A protein surface that mixes exposed hydrophobic side chains, loops with free backbone groups and many lysines and arginines poses a chemical problem: a binder has to cover the nonpolar parts while compensating the polar groups it takes out of water. The target here, a zinc-finger domain-containing protein from Bacillus, presented such a surface to an 80-residue minibinder.

Target sequence: MNAKETRIRIINIQEQHCRGCEYLFGSYQHCINTCEQGKEVYQLGKSLSREENTRKKNAEWKWDQLCEETIQLRNTGMSLVEIAKRLKCRASSLRDHLKKRGLYE

Starting binder sequence: SIIMLTKTKVMLLIKIAGPQMAEENGYSVEEIKDMVRNATGEIELEKDDDGDPFIYFADQDKDIYISDNSYEYLVDLVNQ

All structures and binding effects were predicted by computer, and none was measured. Each mutant was built on the running best, initially the starting design, and compared with it.

## D76S

The predicted verdict on D76S was a severely impaired binder. Asp76, in the binder's third helix, had packed against target Arg7 and formed a salt bridge with it. The shorter, neutral serine only grazed target Arg7 and Ile11, so the lost charge pair was the likely cause. The mutation was dropped.

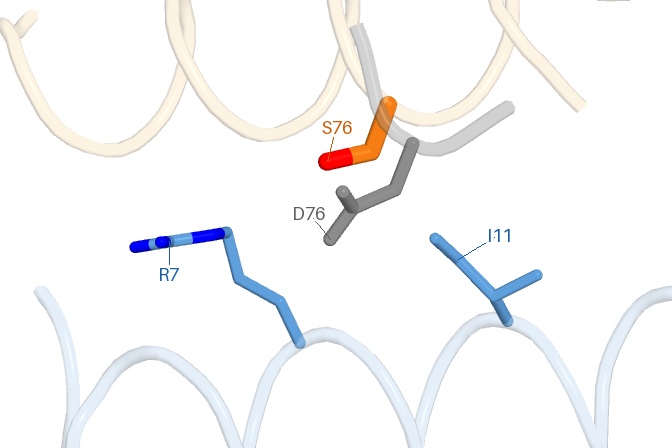
D76S beside target Arg7 and Ile11, with the old side chain in gray, the new one in orange and target residues in blue. Throughout, dashed lines are the polar contacts of just the one model drawn; the description keeps to bonds found in a majority of the models.

## D48W

As for D48W, the modelled binding was looser. Asp48, on the binder's second strand, had only brushed target Lys57, whereas tryptophan lay against target Trp63 and Cys89. The added packing perhaps failed to repay the removal of an acid near a basic surface and the loss of binder Glu31's salt bridge to target Lys100. Asp48 stayed.

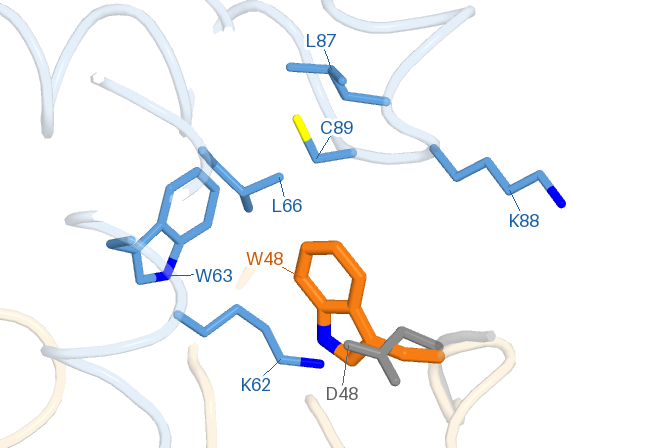
D48W near target Trp63 and Cys89, with the old binder laid onto the new pose.

## D68T/E72L

When D68T/E72L was examined, predicted binding was diminished. In the third helix, binder Asp68 had paired with target Arg55 while sitting near the like-charged target Glu52, and threonine scarcely reached either. Leucine at 72 still rested against target Arg7. Removing two acids near arginines plausibly hurt, but the pair did not reveal each mutation's share, and both were discarded.

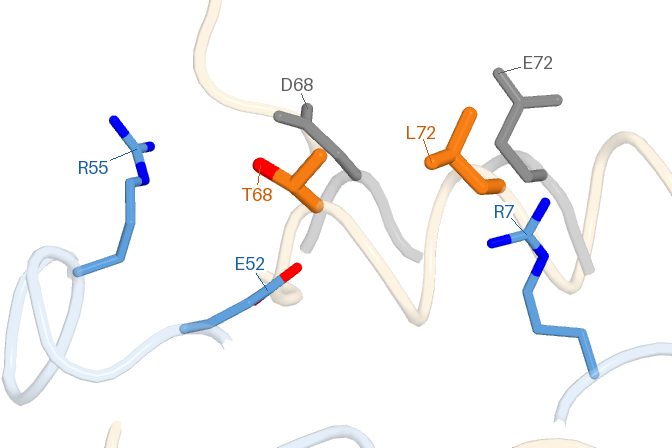
D68T/E72L with target Arg7, Glu52 and Arg55.

## Y73L/L77Q

The Y73L/L77Q mutant was expected to bind far less tightly than the running best. Both original residues, in the binder's third helix, had covered target Ile11, and Tyr73 had hydrogen-bonded to target Gln14. Gln77 took over that bonding role, while Leu73 touched target Arg7, Ile10 and Ile11. Losing a ring and adding polarity may have made a poorer cover for this hydrophobic patch. Neither mutation was kept.

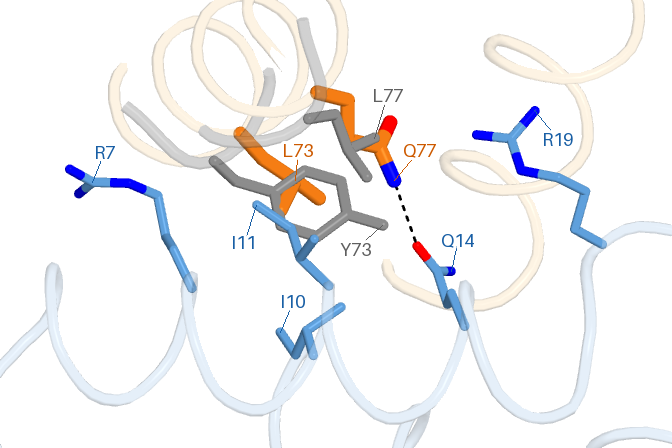
Y73L/L77Q with target Arg7, Ile10, Ile11 and Gln14.

## K33M

The computed affinity of K33M was higher than that of the running best. Lys33, in the binder's second helix, had hydrogen-bonded to the backbone of target Leu24 and Gly26. Methionine instead lay against target Tyr28, and binder Lys15 picked up a bond to the Leu24 backbone. Partly burying a charge costs hydration, and Lys33 may not have repaid that cost. This mutant became the running best.

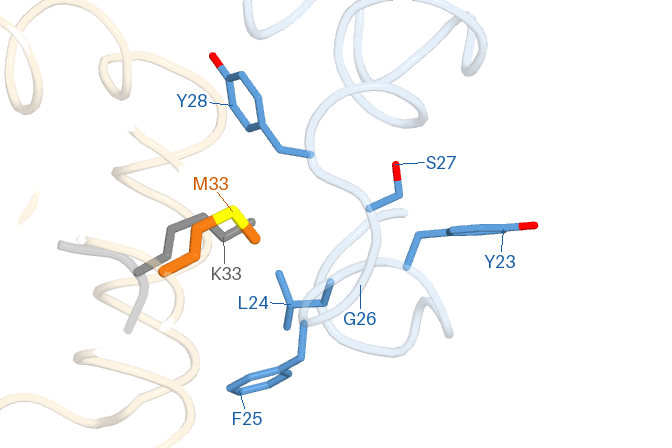
K33M beside the target stretch from Tyr23 to Tyr28.

## S67Q

For S67Q, the predicted verdict was an equivalent binder. Ser67, in a binder loop, had no stable target contact in the running best, and glutamine merely skimmed target Ser49. With little made or broken there, the mutation was not adopted.

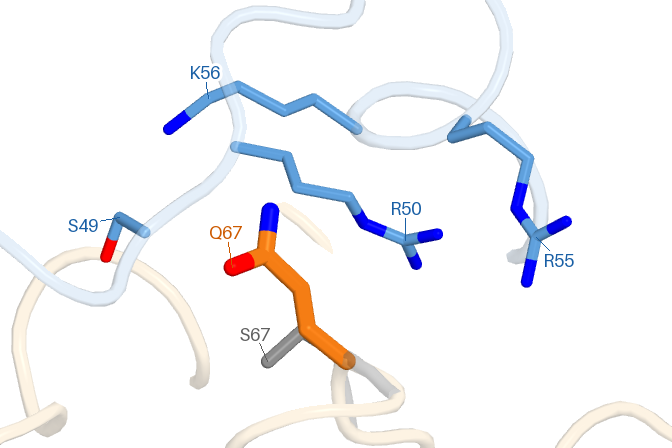
S67Q with target Ser49, Arg50, Arg55 and Lys56.

## Q20D

As for Q20D, it was modelled to bind much like the running best. Binder Gln20, in the first helix, had hardly reached the target, while aspartate gained a hydrogen bond to target Ser49 and a salt bridge to target Lys56. Competition from water may have cancelled their benefit. Gln20 was retained.

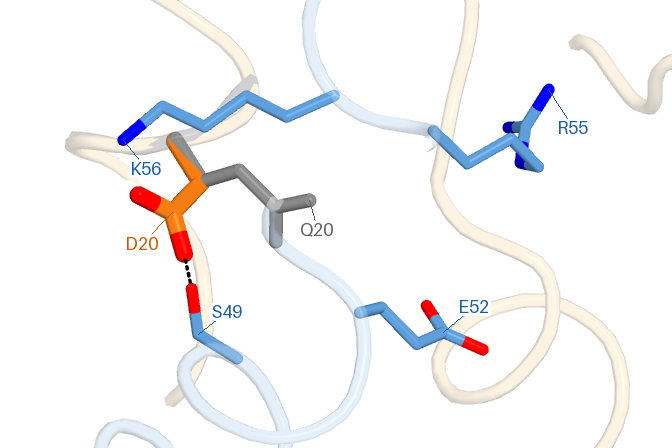
Q20D with target Ser49, Glu52 and Lys56.

## Y73F

When Y73F was examined, predicted binding was essentially unaffected. Removing the hydroxyl from binder Tyr73 broke the hydrogen bond to target Gln14, but the ring still covered target Arg7 and Ile11 and also met Ile10. That bond thus seemed dispensable, suggesting that Y73L/L77Q had suffered from losing the ring, changing Leu77, or both. The running best stood.

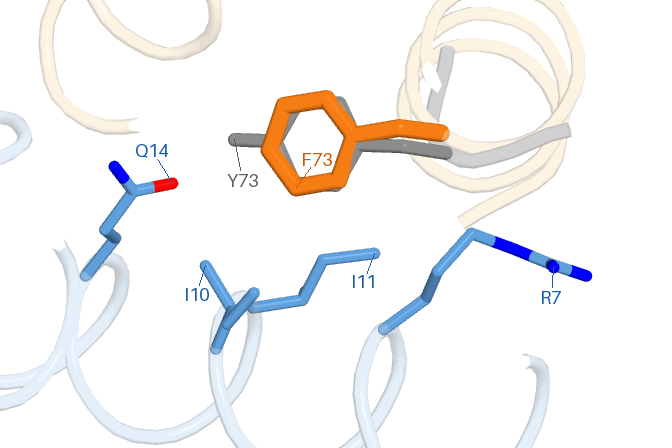
Y73F with target Arg7, Ile10, Ile11 and Gln14.

## Y56I

The Y56I mutant was expected to bind about as well as the running best. On the binder's third strand, isoleucine leaned on target Arg90 as tyrosine had, so this contact apparently needed no aromatic ring. The mutation was left behind.

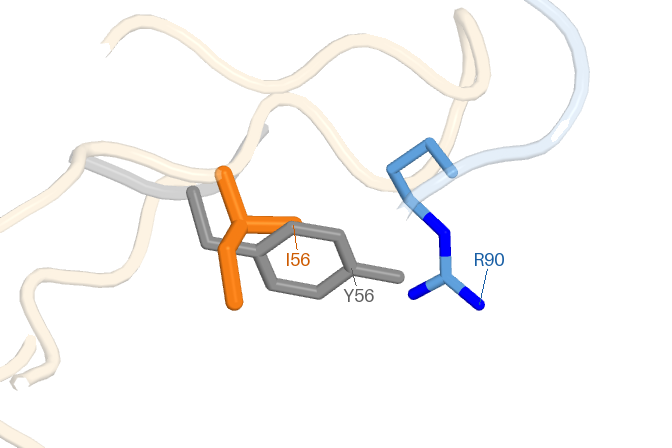
Y56I beside target Arg90.

## E72D

The computed affinity of E72D was about the same as that of the running best. Either acid at this third-helix position rested against target Arg7, so the shorter side chain preserved both charge and contact. Glu72 stayed in the binder.

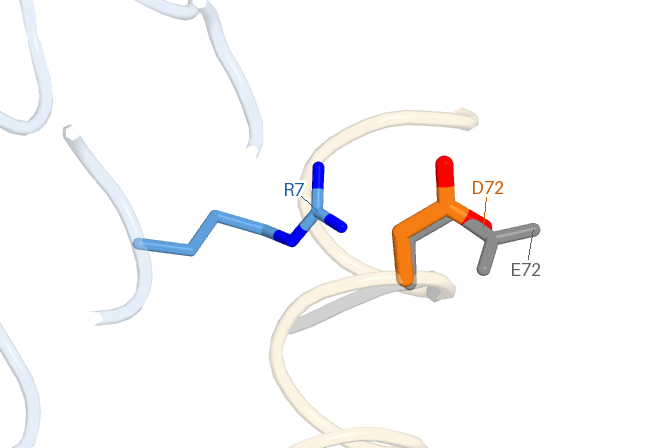
E72D beside target Arg7.

## M33A

The predicted verdict on M33A was an equivalent binder. Alanine gave up binder Met33's packing against target Tyr28 and made no lasting contact of its own. The benefit of K33M therefore probably came more from removing lysine than from adding methionine. Met33 remained in the running best.

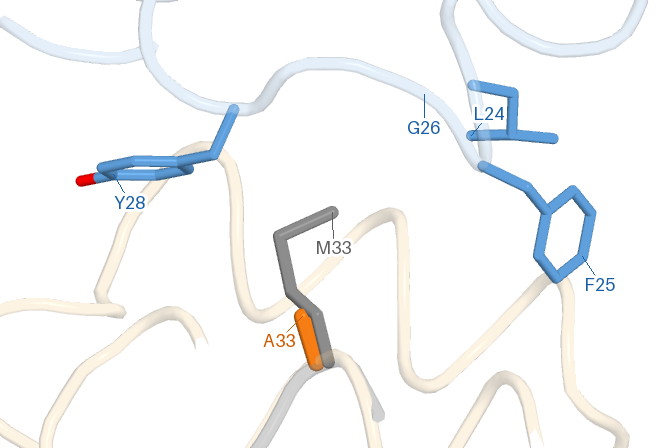
M33A with target Leu24, Phe25, Gly26 and Tyr28.

## L12S/K15H

As for L12S/K15H, the modelled binding was looser. In the binder's first helix, serine kept Leu12's backbone hydrogen bond to target Gln14 but lost its packing against target Gln14, Cys18 and Leu24. Histidine still touched target Leu24 and Cys31 but lacked Lys15's bond to the Leu24 backbone. Either loss could have mattered, and the pair was rejected.

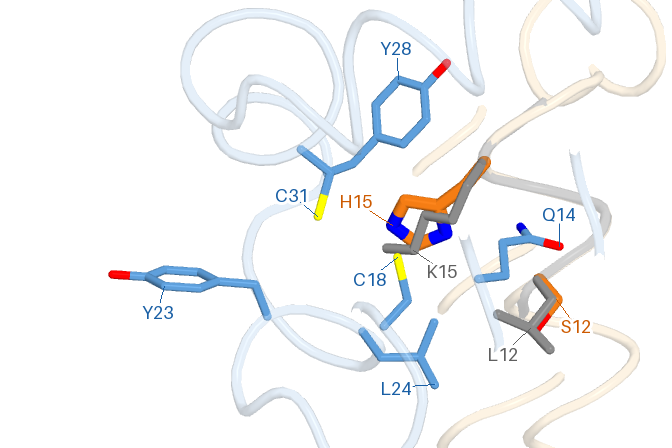
L12S/K15H with target Gln14, Cys18, Leu24 and Cys31.

## D76E

When D76E was examined, predicted binding was about unchanged. Glutamate preserved the salt bridge from binder position 76 to target Arg7. Set beside D76S, this suggested that the negative charge mattered more than the exact length of the side chain. Asp76 was kept.

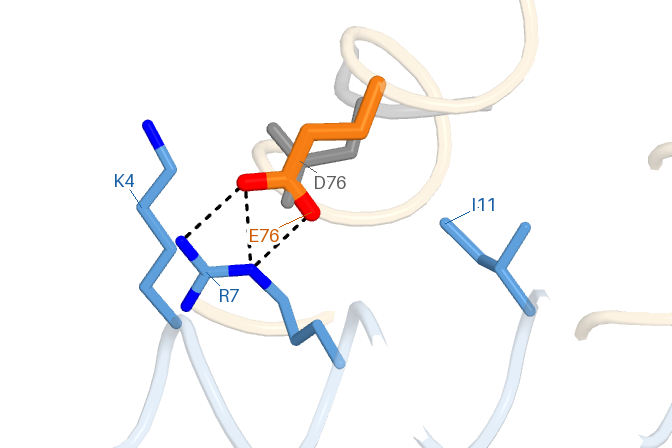
D76E with target Lys4, Arg7 and Ile11.

## K15R

The K15R mutant was expected to hold the target about as tightly as the running best. Arginine retained binder Lys15's contacts, adding a hydrogen bond to the backbone of target Tyr23 and packing against target Tyr28, while a few contacts elsewhere disappeared. Either long, positive hydrogen-bond donor seemed to serve, and lysine stayed.

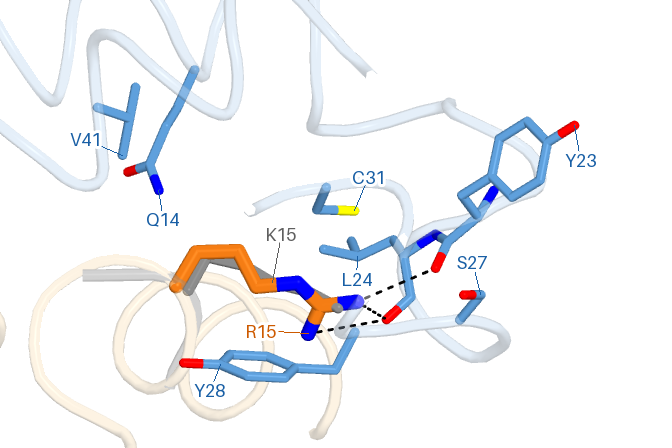
K15R with target Tyr23, Leu24, Tyr28 and Cys31.

## V36I/D63K

The computed affinity of V36I/D63K roughly matched that of the running best. Binder position 36, in the second helix, only grazed target Phe25 before and after. On the fourth strand, lysine lost all of Asp63's target contacts, including a salt bridge to target Arg90. The contacts did not explain why this charge reversal was tolerated. Neither mutation was carried forward.

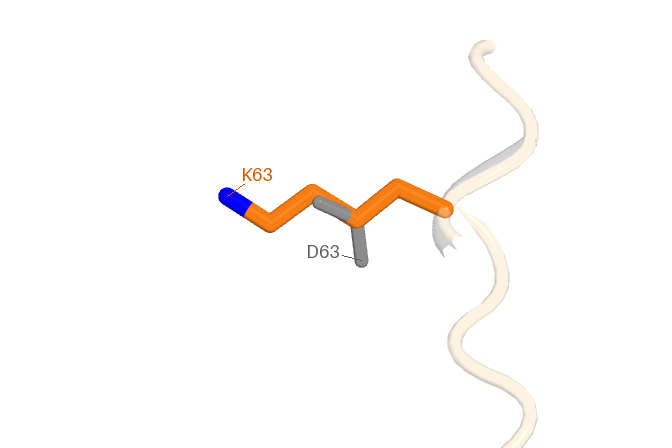
D63K, with the old binder laid onto the new pose and no target residue near enough to draw.

## I14R/K15F

For I14R/K15F, the predicted verdict was a greatly impaired binder. In the first helix, Arg14 touched target Tyr28 as isoleucine had, and bonded to the backbone of target Tyr23 and Leu24. Phe15 met target Tyr28 and Cys31 but lost lysine's contacts with Leu24. Binder Ile16 and Pro19 also parted from target Val41 and Tyr42, respectively, hinting that the bulkier pair unsettled the helix. Both mutations were dropped.

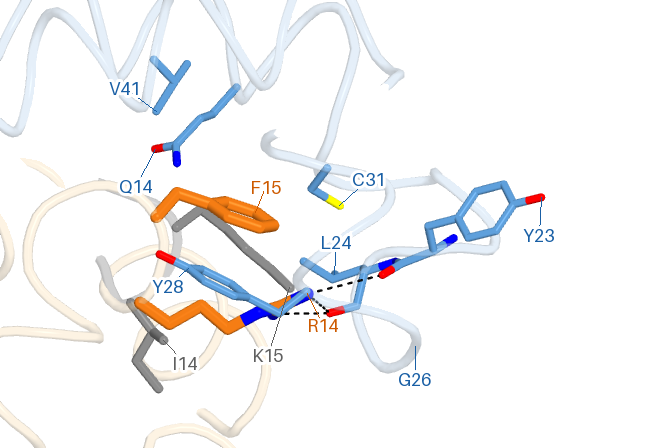
I14R/K15F with target Tyr23, Leu24, Tyr28, Cys31 and Val41.

## P19F/E24Q

As for P19F/E24Q, the modelled binding was tighter. In the binder's first helix, phenylalanine kept Pro19's contacts with target Tyr28 and Tyr42 and also reached target Ile32. Binder Glu24 had rested against target Ala59, whereas glutamine hydrogen-bonded to the backbone of target Arg55, and its main chain paired with that of target Asn58 and Ala59. Fuller hydrophobic packing, better loop pairing or both could have helped, as neither mutation was tested alone. This mutant became the running best.

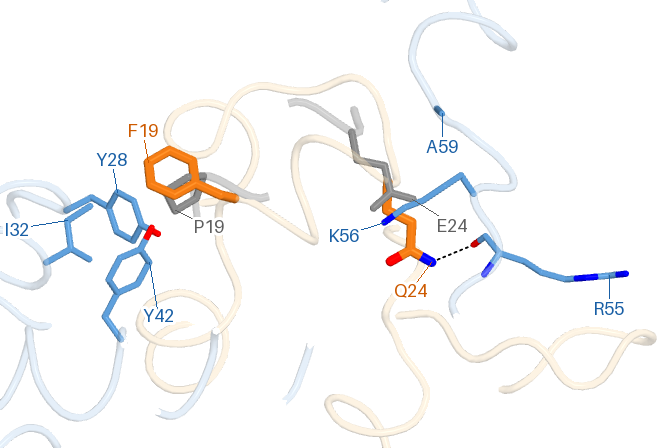
P19F/E24Q with target Tyr28, Ile32, Tyr42, Arg55 and Ala59.

## What the predictions favored

The best design overall was K33M/P19F/E24Q. It was predicted to bind far better than the starting design, and its interface was modelled with confidence.

Final binder sequence: SIIMLTKTKVMLLIKIAGFQMAEQNGYSVEEIMDMVRNATGEIELEKDDDGDPFIYFADQDKDIYISDNSYEYLVDLVNQ

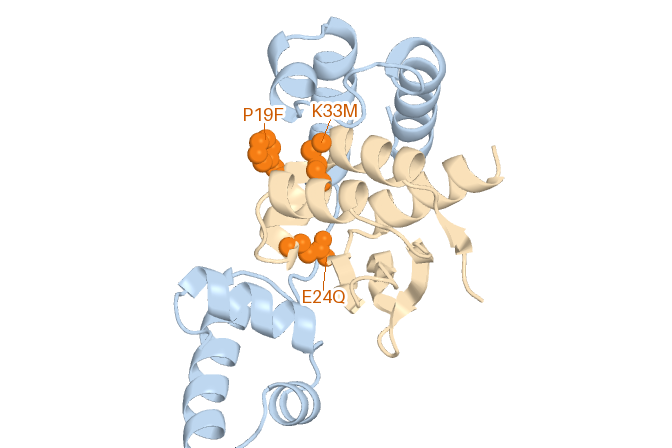
The whole final complex, with the target in pale blue, the binder in pale orange and side chains that differ from the start as orange spheres.

In the binder's first helix, the predictions favored hydrophobic side chains at 12, 14 and 19, facing target Leu24, Tyr28 and their neighbors, together with lysine or arginine at 15 to bond to the target backbone. Phe19 was favored in combination with Gln24, and the evidence for 12 and 14 also came only from paired mutations. At binder position 33, a neutral side chain, even a small one, was preferred to lysine.

In the third helix, they favored an acid at 76 opposite target Arg7, and an aromatic ring at 73 with leucine at 77 over target Ile11. Binder positions 20, 36, 56, 63 and 67 tolerated the substitutions tried.

The changes to avoid were serine at 76, tryptophan at 48, joint removal of the acids at 68 and 72, and the paired mutations that thinned or crowded the helices' packing faces. An added contact alone was no assurance of better predicted binding.